The starting design was an antibody Fv directed at an Arm DNA-binding domain-containing protein from Bacteroidota. All structures and binding changes described here came from computational prediction, not from experiment.

Target sequence: MLEKSFGLLYYLKQTKNQKNENRYIYLRITVDGERREISTKRQWISDQWNAQLGRTTGISEEAKELHSYLDLVSVKVYRAKTKLLEDNKPVTAENIKDVLIGKDEKKFHHGSISTS

Starting design: VH: QVQLTESGPGLVAPSQSLSITCTVSGFSLTNYEVHWVRQPPGKGLEWLVVIFQNNLKFYNSALKSRLSISKDNSKSQVFLKMNSLQTDDTAMYYCARFASGLYWGQGTTLTVSS VL: DIELTQSPATLSVTPGDSVSLSCRASQSISSDLHWYQQKSHESPRLLIKYASTLASGIPSRFSGSGSGTDFTLSINSVETEDFGMYFCQQSESVPFTFGGGTKLEIK

Backbone model:
Amino acid sequence: MLEKSFGLLYYLKQTKNQKNENRYIYLRITVDGERREISTKRQWISDQWNAQLGRTTGISEEAKELHSYLDLVSVKVYRAKTKLLEDNKPVTAENIKDVLIGKDEKKFHHGSISTS
Amino acid sequence: QVQLTESGPGLVAPSQSLSITCTVSGFSLTNYEVHWVRQPPGKGLEWLVVIFQNNLKFYNSALKSRLSISKDNSKSQVFLKMNSLQTDDTAMYYCARFASGLYWGQGTTLTVSS
Amino acid sequence: DIELTQSPATLSVTPGDSVSLSCRASQSISSDLHWYQQKSHESPRLLIKYASTLASGIPSRFSGSGSGTDFTLSINSVETEDFGMYFCQQSESVPFTFGGGTKLEIK
């Protein structure tokens, strides 16, 4: 196996006491079994969510905007992986998460996400 | 050895469609995005489109209505299609990997002429 | 879209001269700026990646500097093989964009 396993999953985070239909969307990053999670800081109603696809079931303008936003987050993950390779750093879920949450000295990564 | 190679029709009449193929080796399309760039004779470089590992696509906004991109990971091929060709679409067309090293193909010439 | 403005459009020099080429971005691109050389009828050749890192096999007379919006490619003691076109490219965000180029020509 020449490449590490690498997976992304968007899911609705549950709380034990929460009965409301809106839940926060989290991204799970998995590299060779190591998992890290990041809040997307977006919410969606749970009965309009496809857990297998990690997507809404809706076709509204709000659903389309959310999907565009999640797609841009995925692009940032792929670019974070590339940055680690260019810097000769290990590609791990932790290192990817660190790049995504803005531990770089230059803060332009958030600007790219916010333009969706 | 990272390598990208374009193949296309060479000469196409106006109003027809372009289909060109980028064949890659030395890396997997499941791990890297691929870009298309063109250069008209004697002019600068114009970015066209990218396809990401997860099949997400971004297009040059001026050309978006005429462009499509797809890939086949198992064949290591990326496909560019451009509709409604005009003479000012005459250019060298390159595919490139702009991540972890900046690799370009040798390019393929497209001439749009009656 | 991030615009890259290169100046000058043309630079005429004698071999042995030292020169600087400018690339200015319309918004900050951090250090995600790359420099290419292109000779007639050839693919672009990578010279500098990430503003200041010399690409493999490129002579040390080439150097790059800058971050944010202002970037410079420097050539110490231009040689005859250095004449041609020079392009900058940003990879901060899609769509990736290119500068219009600077032609380096013999005086």
């Amino acid at each position: 196996m020449l490449e590490k396993s690498f997976g992304l999953l968007y899911y609705l985070k549950q709380t034990k006491n929460q009965k409301n239909e809106n839940r926060y969307i989290y991204l799970r990053i998995t590299v060779d079994g190591e998992r890290r999670e990041i809040s997307t800081k977006r919410q969606w109603i749970s009965d309009q969510w496809n857990a297998q696809l990690g997507r809404t079931t809706g076709i509204s303008e709000e659903a389309k905007e959310l999907h565009s936003y999640l797609d841009l987050v995925s692009v940032k993950v792929y670019r974070a992986k590339t940055k680690l390779l260019e810097d000769n750093k290990p590609v791990t879920a932790e290192n990817i998460k660190d790049v995504l949450i803005g531990k770089d000295e230059k803060k332009f990564h958030h600007g790219s996400i916010s333009t969706s | 050895q990272v390598q990208l190679t374009e193949s296309g029709p060479g000469l196409v009449a106006p109003s027809q469609s372009l289909s060109i193929t980028c064949t890659v080796s030395g890396f997997s399309l499941t791990n890297y995005e691929v870009h298309w760039v063109r250069q008209p004779p004697g002019k600068g470089l114009e970015w066209l489109v990218v396809i990401f590992q997860n099949n997400l696509k971004f297009y040059n906004s001026a050309l978006k209505s005429r462009l499509s991109i797809s890939k086949d990971n198992s064949k290591s091929q990326v496909f560019l299609k451009m509709n409604s060709l005009q003479t000012d679409d005459t250019a060298m067309y390159y595919c490139a990997r702009f991540a972890s090293g900046l690799y370009w193909g040798q390019g393929t010439t497209l001439t749009v002429s009656s | 879209d991030i615009e890259l403005t290169q100046s000058p459009a043309t630079l005429s020099v004698t071999p042995g001269d030292s020169v600087s080429l400018s690339c200015r971005a319309s918004q900050s691109i951090s250090s995600d700026l790359h420099w290419y050389q292109q000779k007639s009828h050839e693919s672009p050749r990578l010279l500098i990646k990430y503003a200041s890192t010399l690409a493999s096999g490129i002579p040390s007379r080439f150097s790059g500097s800058g971050s944010g919006t202002d970037f410079t490619l420097s050539i110490n003691s231009v040689e005859t093989e250095d004449f041609g076109m020079y392009f900058c490219q940003q990879s901060e965000s899609v769509p990736f964009t290119f500068g219009g180029g600077t032609k380096l020509e013999i005086k």

Residues are numbered sequentially along each chain; those marked HC (heavy chain) or LC (light chain) are the antibody's, and all others are the target's. The Fv lay along a helical stretch of the target. HC CDR-H2 covered D71, L72, V75 and Y78, HC E33 formed a salt bridge with R79, and HC CDR-H3 and LC K49 converged on E86. This design was the initial reference, and any variant that improved on the reference replaced it.

In HC N31→D/HC Q53→D/LC E92→L, the original residues had, respectively, hydrogen-bonded to E3, packed on Y78 and grazed R79. The predicted interaction with the target suffered. No reliable pose emerged, possibly because the new carboxylates faced an acidic residue and an aromatic ring.

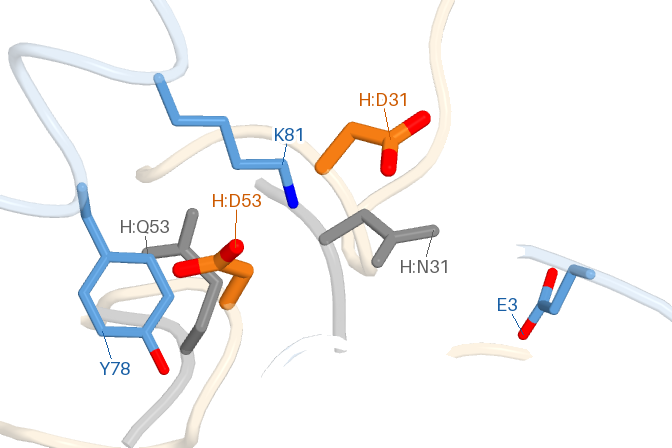
HC N31→D and HC Q53→D near E3, Y78 and K81, with old side chains in gray, new ones in orange and target residues in blue. Throughout, dashed lines are the polar contacts of just the one model drawn; the text counts only contacts that most of the models share.

HC N54→W/HC S100→R/LC Y50→E replaced an asparagine resting on Y78 and two residues contacting E86, the serine partly through a backbone hydrogen bond. Applied to the reference, it was predicted to disfavor binding. The pose was uncertain; although arginine could pair with E86, the added glutamate might have repelled that same residue.

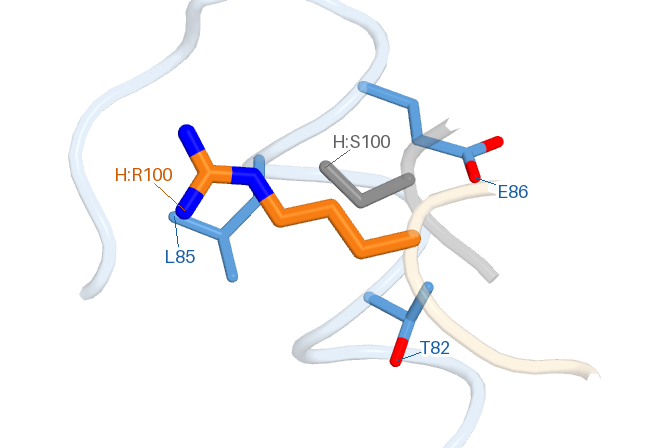
HC S100→R with T82, L85 and E86.

HC L56→T shortened a side chain that packed against D71. This sequence was predicted to bind more tightly and became the reference. The threonine still touched D71, but the pose shifted. A small polar group may have suited the carboxylate in this arrangement, though no new hydrogen bond was evident.

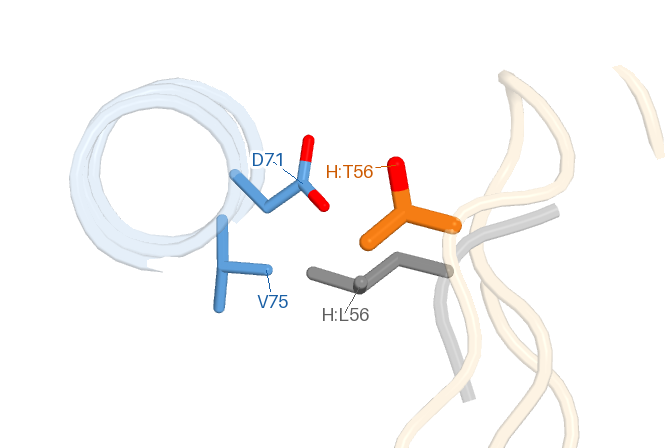
HC L56→T beside D71 and V75.

HC F27→A/HC Y32→W/HC E33→D altered three CDR-H1 residues: the first had no stable target contact, the second brushed L85, and the third paired with R79. The modelled interaction weakened, and the Fv could not be placed with confidence. Aspartate keeps the charge of glutamate but may have been too short to reach R79.

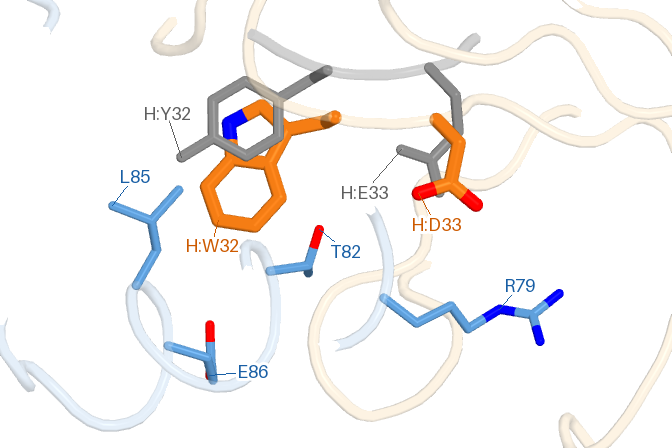
HC Y32→W and HC E33→D with R79, T82, L85 and E86.

HC E33→A/LC Y50→V/LC S91→P changed the salt-bridge partner of R79, a ring lying on E86 and a serine whose backbone hydrogen-bonded to R79. The combination was predicted to disfavor binding strongly, and gave no dependable pose. Alanine cannot neutralize R79 and proline constrains the backbone, so the arginine may have lost support from both chains.

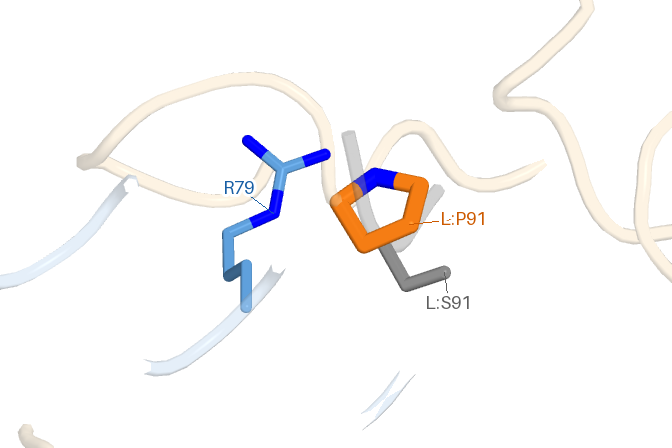
LC S91→P beside R79.

HC T56→R/HC G101→P/LC Y50→F involved the contact with D71, a backbone hydrogen bond to E86 and the ring packed on E86. The sequence was predicted to bind more loosely, with its placement unresolved. Proline lacks the amide hydrogen that a backbone offers a carboxylate, although its effect could not be separated from the other mutations.

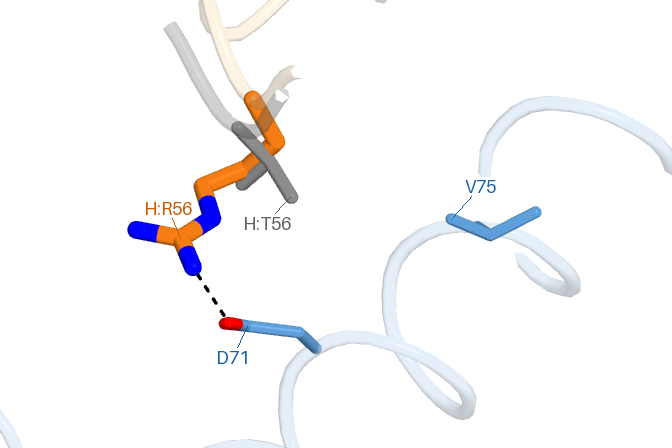
HC T56→R near D71 and V75.

HC Q53→L/HC T56→G/LC F96→Y modified residues packed on Y78, D71 and R79, respectively. The computed interaction suffered greatly. Without a trustworthy pose the cause remained open; lost side-chain packing at HC 56 and lost polarity at HC 53 were both plausible.

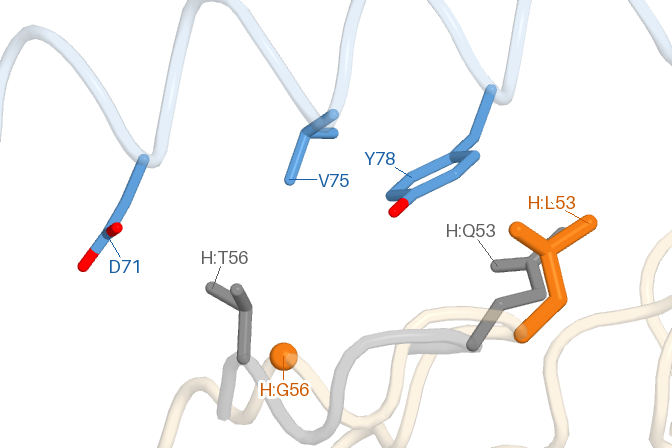
HC Q53→L and HC T56→G, overlaid on the reference pose, with D71, V75 and Y78.

HC F58→L exchanged the ring resting on V75 for a smaller aliphatic group. On its own, it was predicted to disfavor binding, and no well-defined pose remained. Since leucine is also nonpolar, this patch probably needed the size or flat shape of phenylalanine.

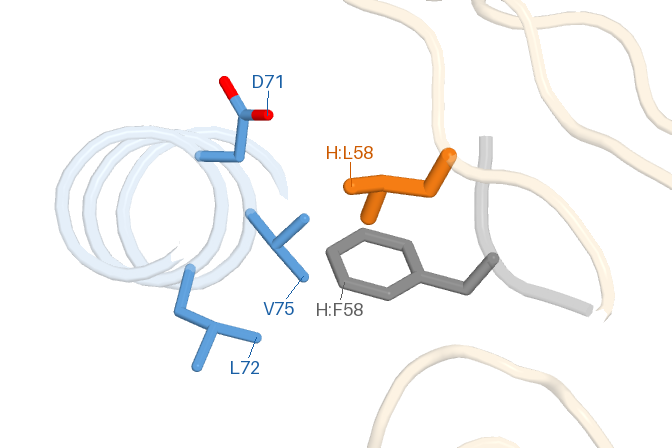
HC F58→L with D71, L72 and V75.

HC S28→W enlarged a residue that only skimmed E3. Predicted tightness was essentially unchanged, and the mutation was not kept. The tryptophan found no lasting contact, suggesting that this position lay outside the useful interface.

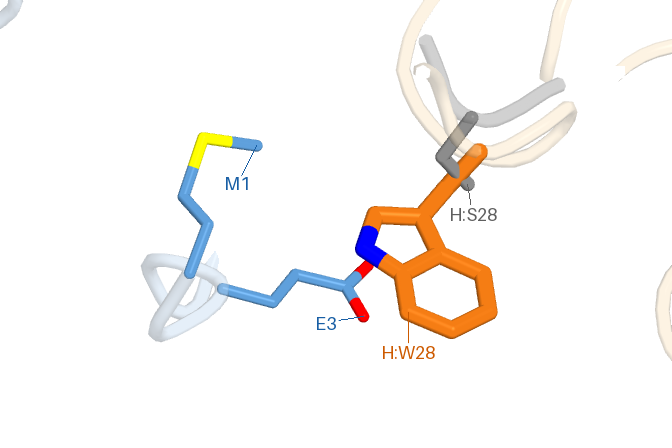
HC S28→W near M1 and E3.

HC T56→K placed a positive charge where threonine had packed on D71. The predicted interaction deteriorated sharply. No convincing pose was found, despite the apparent opportunity for a salt bridge. Together with the earlier arginine variant, this suggested that a long cationic side chain fitted the site poorly.

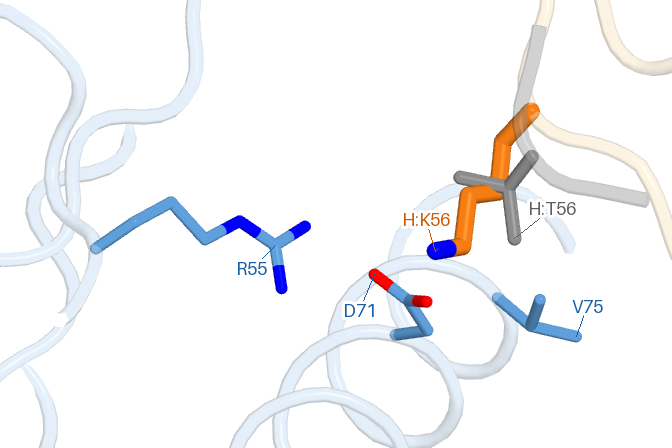
HC T56→K, overlaid on the reference pose, with R55, D71 and V75.

HC N54→K/HC T56→L/HC F98→Y changed residues that packed on Y78, packed on D71 and lightly touched R79, restoring the original leucine at HC 56. It was predicted to favor binding strongly and became the reference. In a shifted pose, HC K54 hydrogen-bonded to the backbone of F6 and packed on F6 and Y78, HC L56 spanned D71 and Y78, and HC Y98 rested on R79. HC N31 gained hydrogen bonds to K81 and T82 and packing on L85, while HC A99 left T82 and the backbone bonds from HC S100 and HC G101 to E86 disappeared. Lysine's methylene chain and terminal amine plausibly suited aromatic rings beside an accessible carbonyl, but its contribution was not isolated.

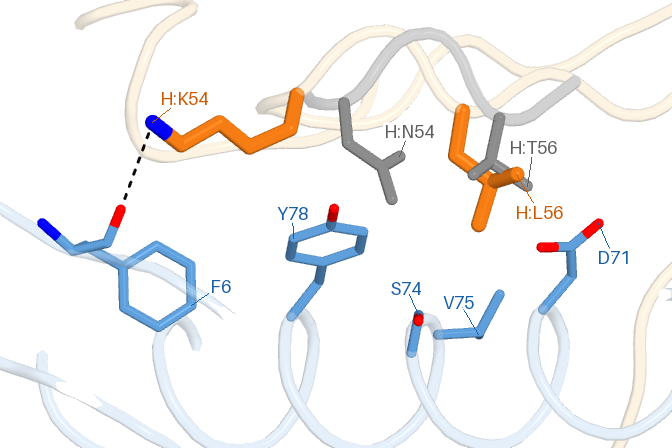
HC N54→K and HC T56→L with F6, D71, S74, V75 and Y78.

HC L102→F/LC E92→Y/LC P95→Y introduced aromatics at positions lacking persistent target contacts. The sequence was predicted to bind more tightly and was adopted as the reference. None of the new rings engaged the target steadily, but HC F52 gained packing on R79, and LC V94 on L72 and V75. HC F58 left D71, and LC S91 lost its bond to R79. The benefit was probably indirect, perhaps through reshaped loops.

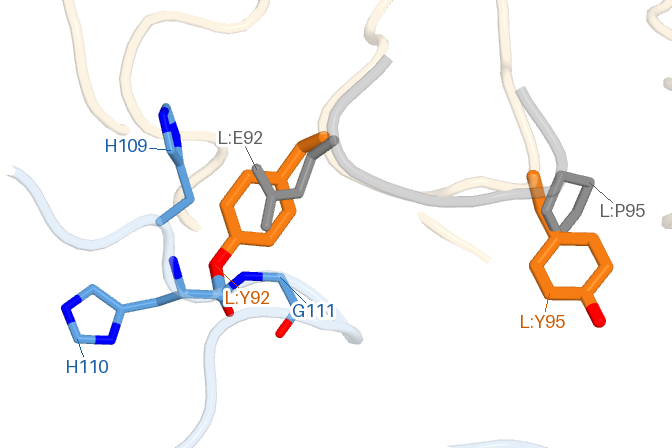
LC E92→Y and LC P95→Y with H109, H110 and G111.

HC A99→M lengthened a side chain that packed on E86. The modelled interaction was largely unaffected, and alanine was retained. Methionine also reached T82 and K83, but extra nonpolar contact with this polar surface apparently offered little.

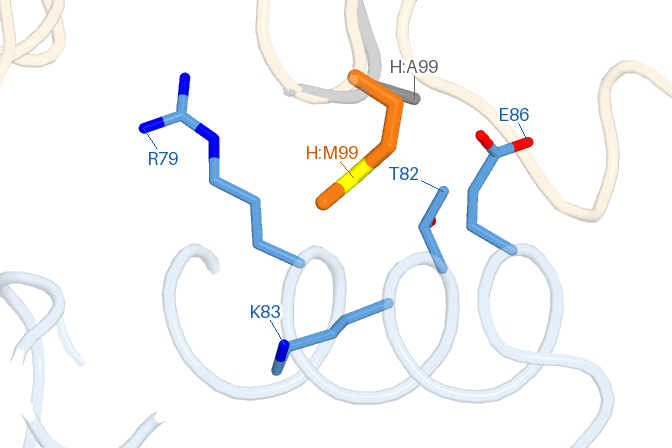
HC A99→M with R79, T82, K83 and E86.

HC K54→H/HC Y98→F/HC F102→L replaced the lysine engaging F6 and Y78, and reverted a tyrosine by then only grazing R79 and a phenylalanine without steady contact. These mutations were predicted to disfavor binding markedly. Histidine packed on and hydrogen-bonded to Y78 but missed F6. HC F98 packed on R79 and LC S91 regained its bond there, yet HC N31 lost K81, and HC F52 and HC Q53 lost contacts with Y78. The shorter reach of histidine was a likely factor, though the reversions may also have mattered.

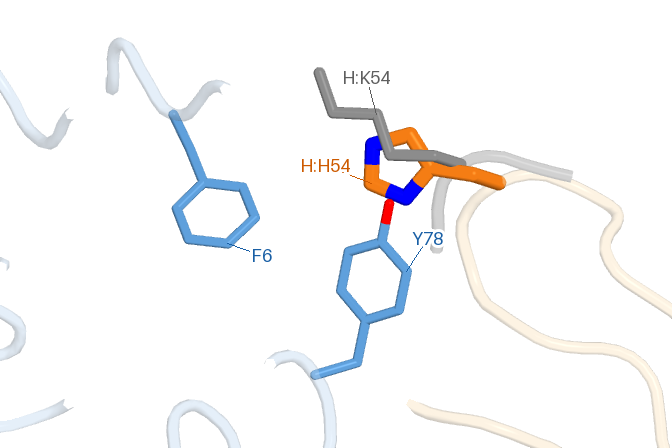
HC K54→H with F6 and Y78.

HC L56→I/HC F58→R/HC A99→S altered residues packed on D71 and Y78, on L72 and V75, and on E86, respectively. The sequence was predicted to bind far more loosely. Isoleucine traded Y78 for V75, arginine hydrogen-bonded to S68 instead of covering the nonpolar patch, and serine stayed on E86. HC N31 lost T82 and L85, while HC Y103 took the place of HC Y32 in bonding to E86. The new polar contacts apparently could not compensate for the lost packing.

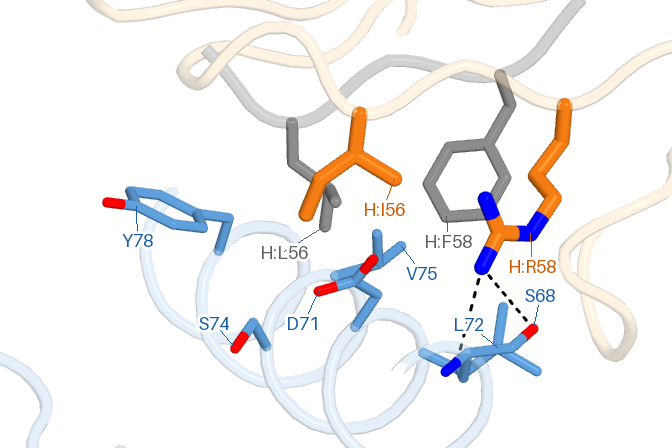
HC L56→I and HC F58→R with S68, D71, L72, S74, V75 and Y78.

The best design overall carried HC N54→K/HC F98→Y/HC L102→F/LC E92→Y/LC P95→Y. It had a confidently modelled interface and was predicted to bind far better than the starting design.

Final design: VH: QVQLTESGPGLVAPSQSLSITCTVSGFSLTNYEVHWVRQPPGKGLEWLVVIFQKNLKFYNSALKSRLSISKDNSKSQVFLKMNSLQTDDTAMYYCARYASGFYWGQGTTLTVSS VL: DIELTQSPATLSVTPGDSVSLSCRASQSISSDLHWYQQKSHESPRLLIKYASTLASGIPSRFSGSGSGTDFTLSINSVETEDFGMYFCQQSYSVYFTFGGGTKLEIK

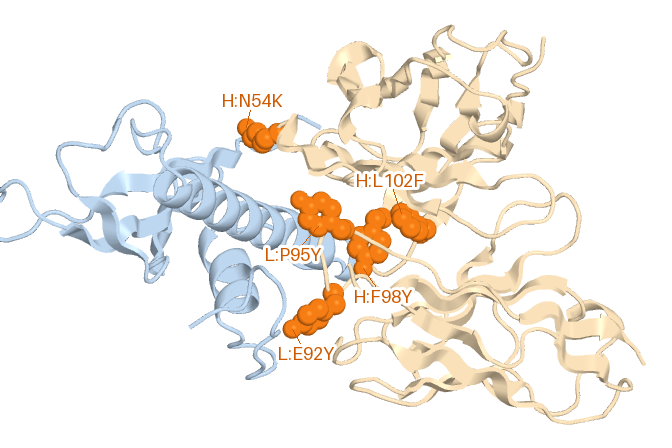
The final complex, with the target in pale blue, the Fv in pale orange and side chains differing from the start as orange spheres.

For this target, the predictions favored nonpolar cover over L72, V75 and Y78, supplied by HC F52, HC L56, LC V94 and especially the aromatic HC F58. They also favored a long hydrogen-bond donor at HC 54 reaching F6, and glutamate at HC 33 pairing with R79, which HC F52 and LC F96 flanked. Neutral polar side chains at HC 30, 31, 32 and 53 served E3, Y78, K81, T82 and E86. Many of these preferences rested on combined mutations or modelled contacts alone. The predictions argued against lysine at HC 56 and a smaller aliphatic residue at HC 58 and, less directly, against shortening HC E33, adding acids near E3 or E86, or placing proline where the backbone bonded to the target. Extra bulk at HC 28 or HC 99 brought no predicted gain.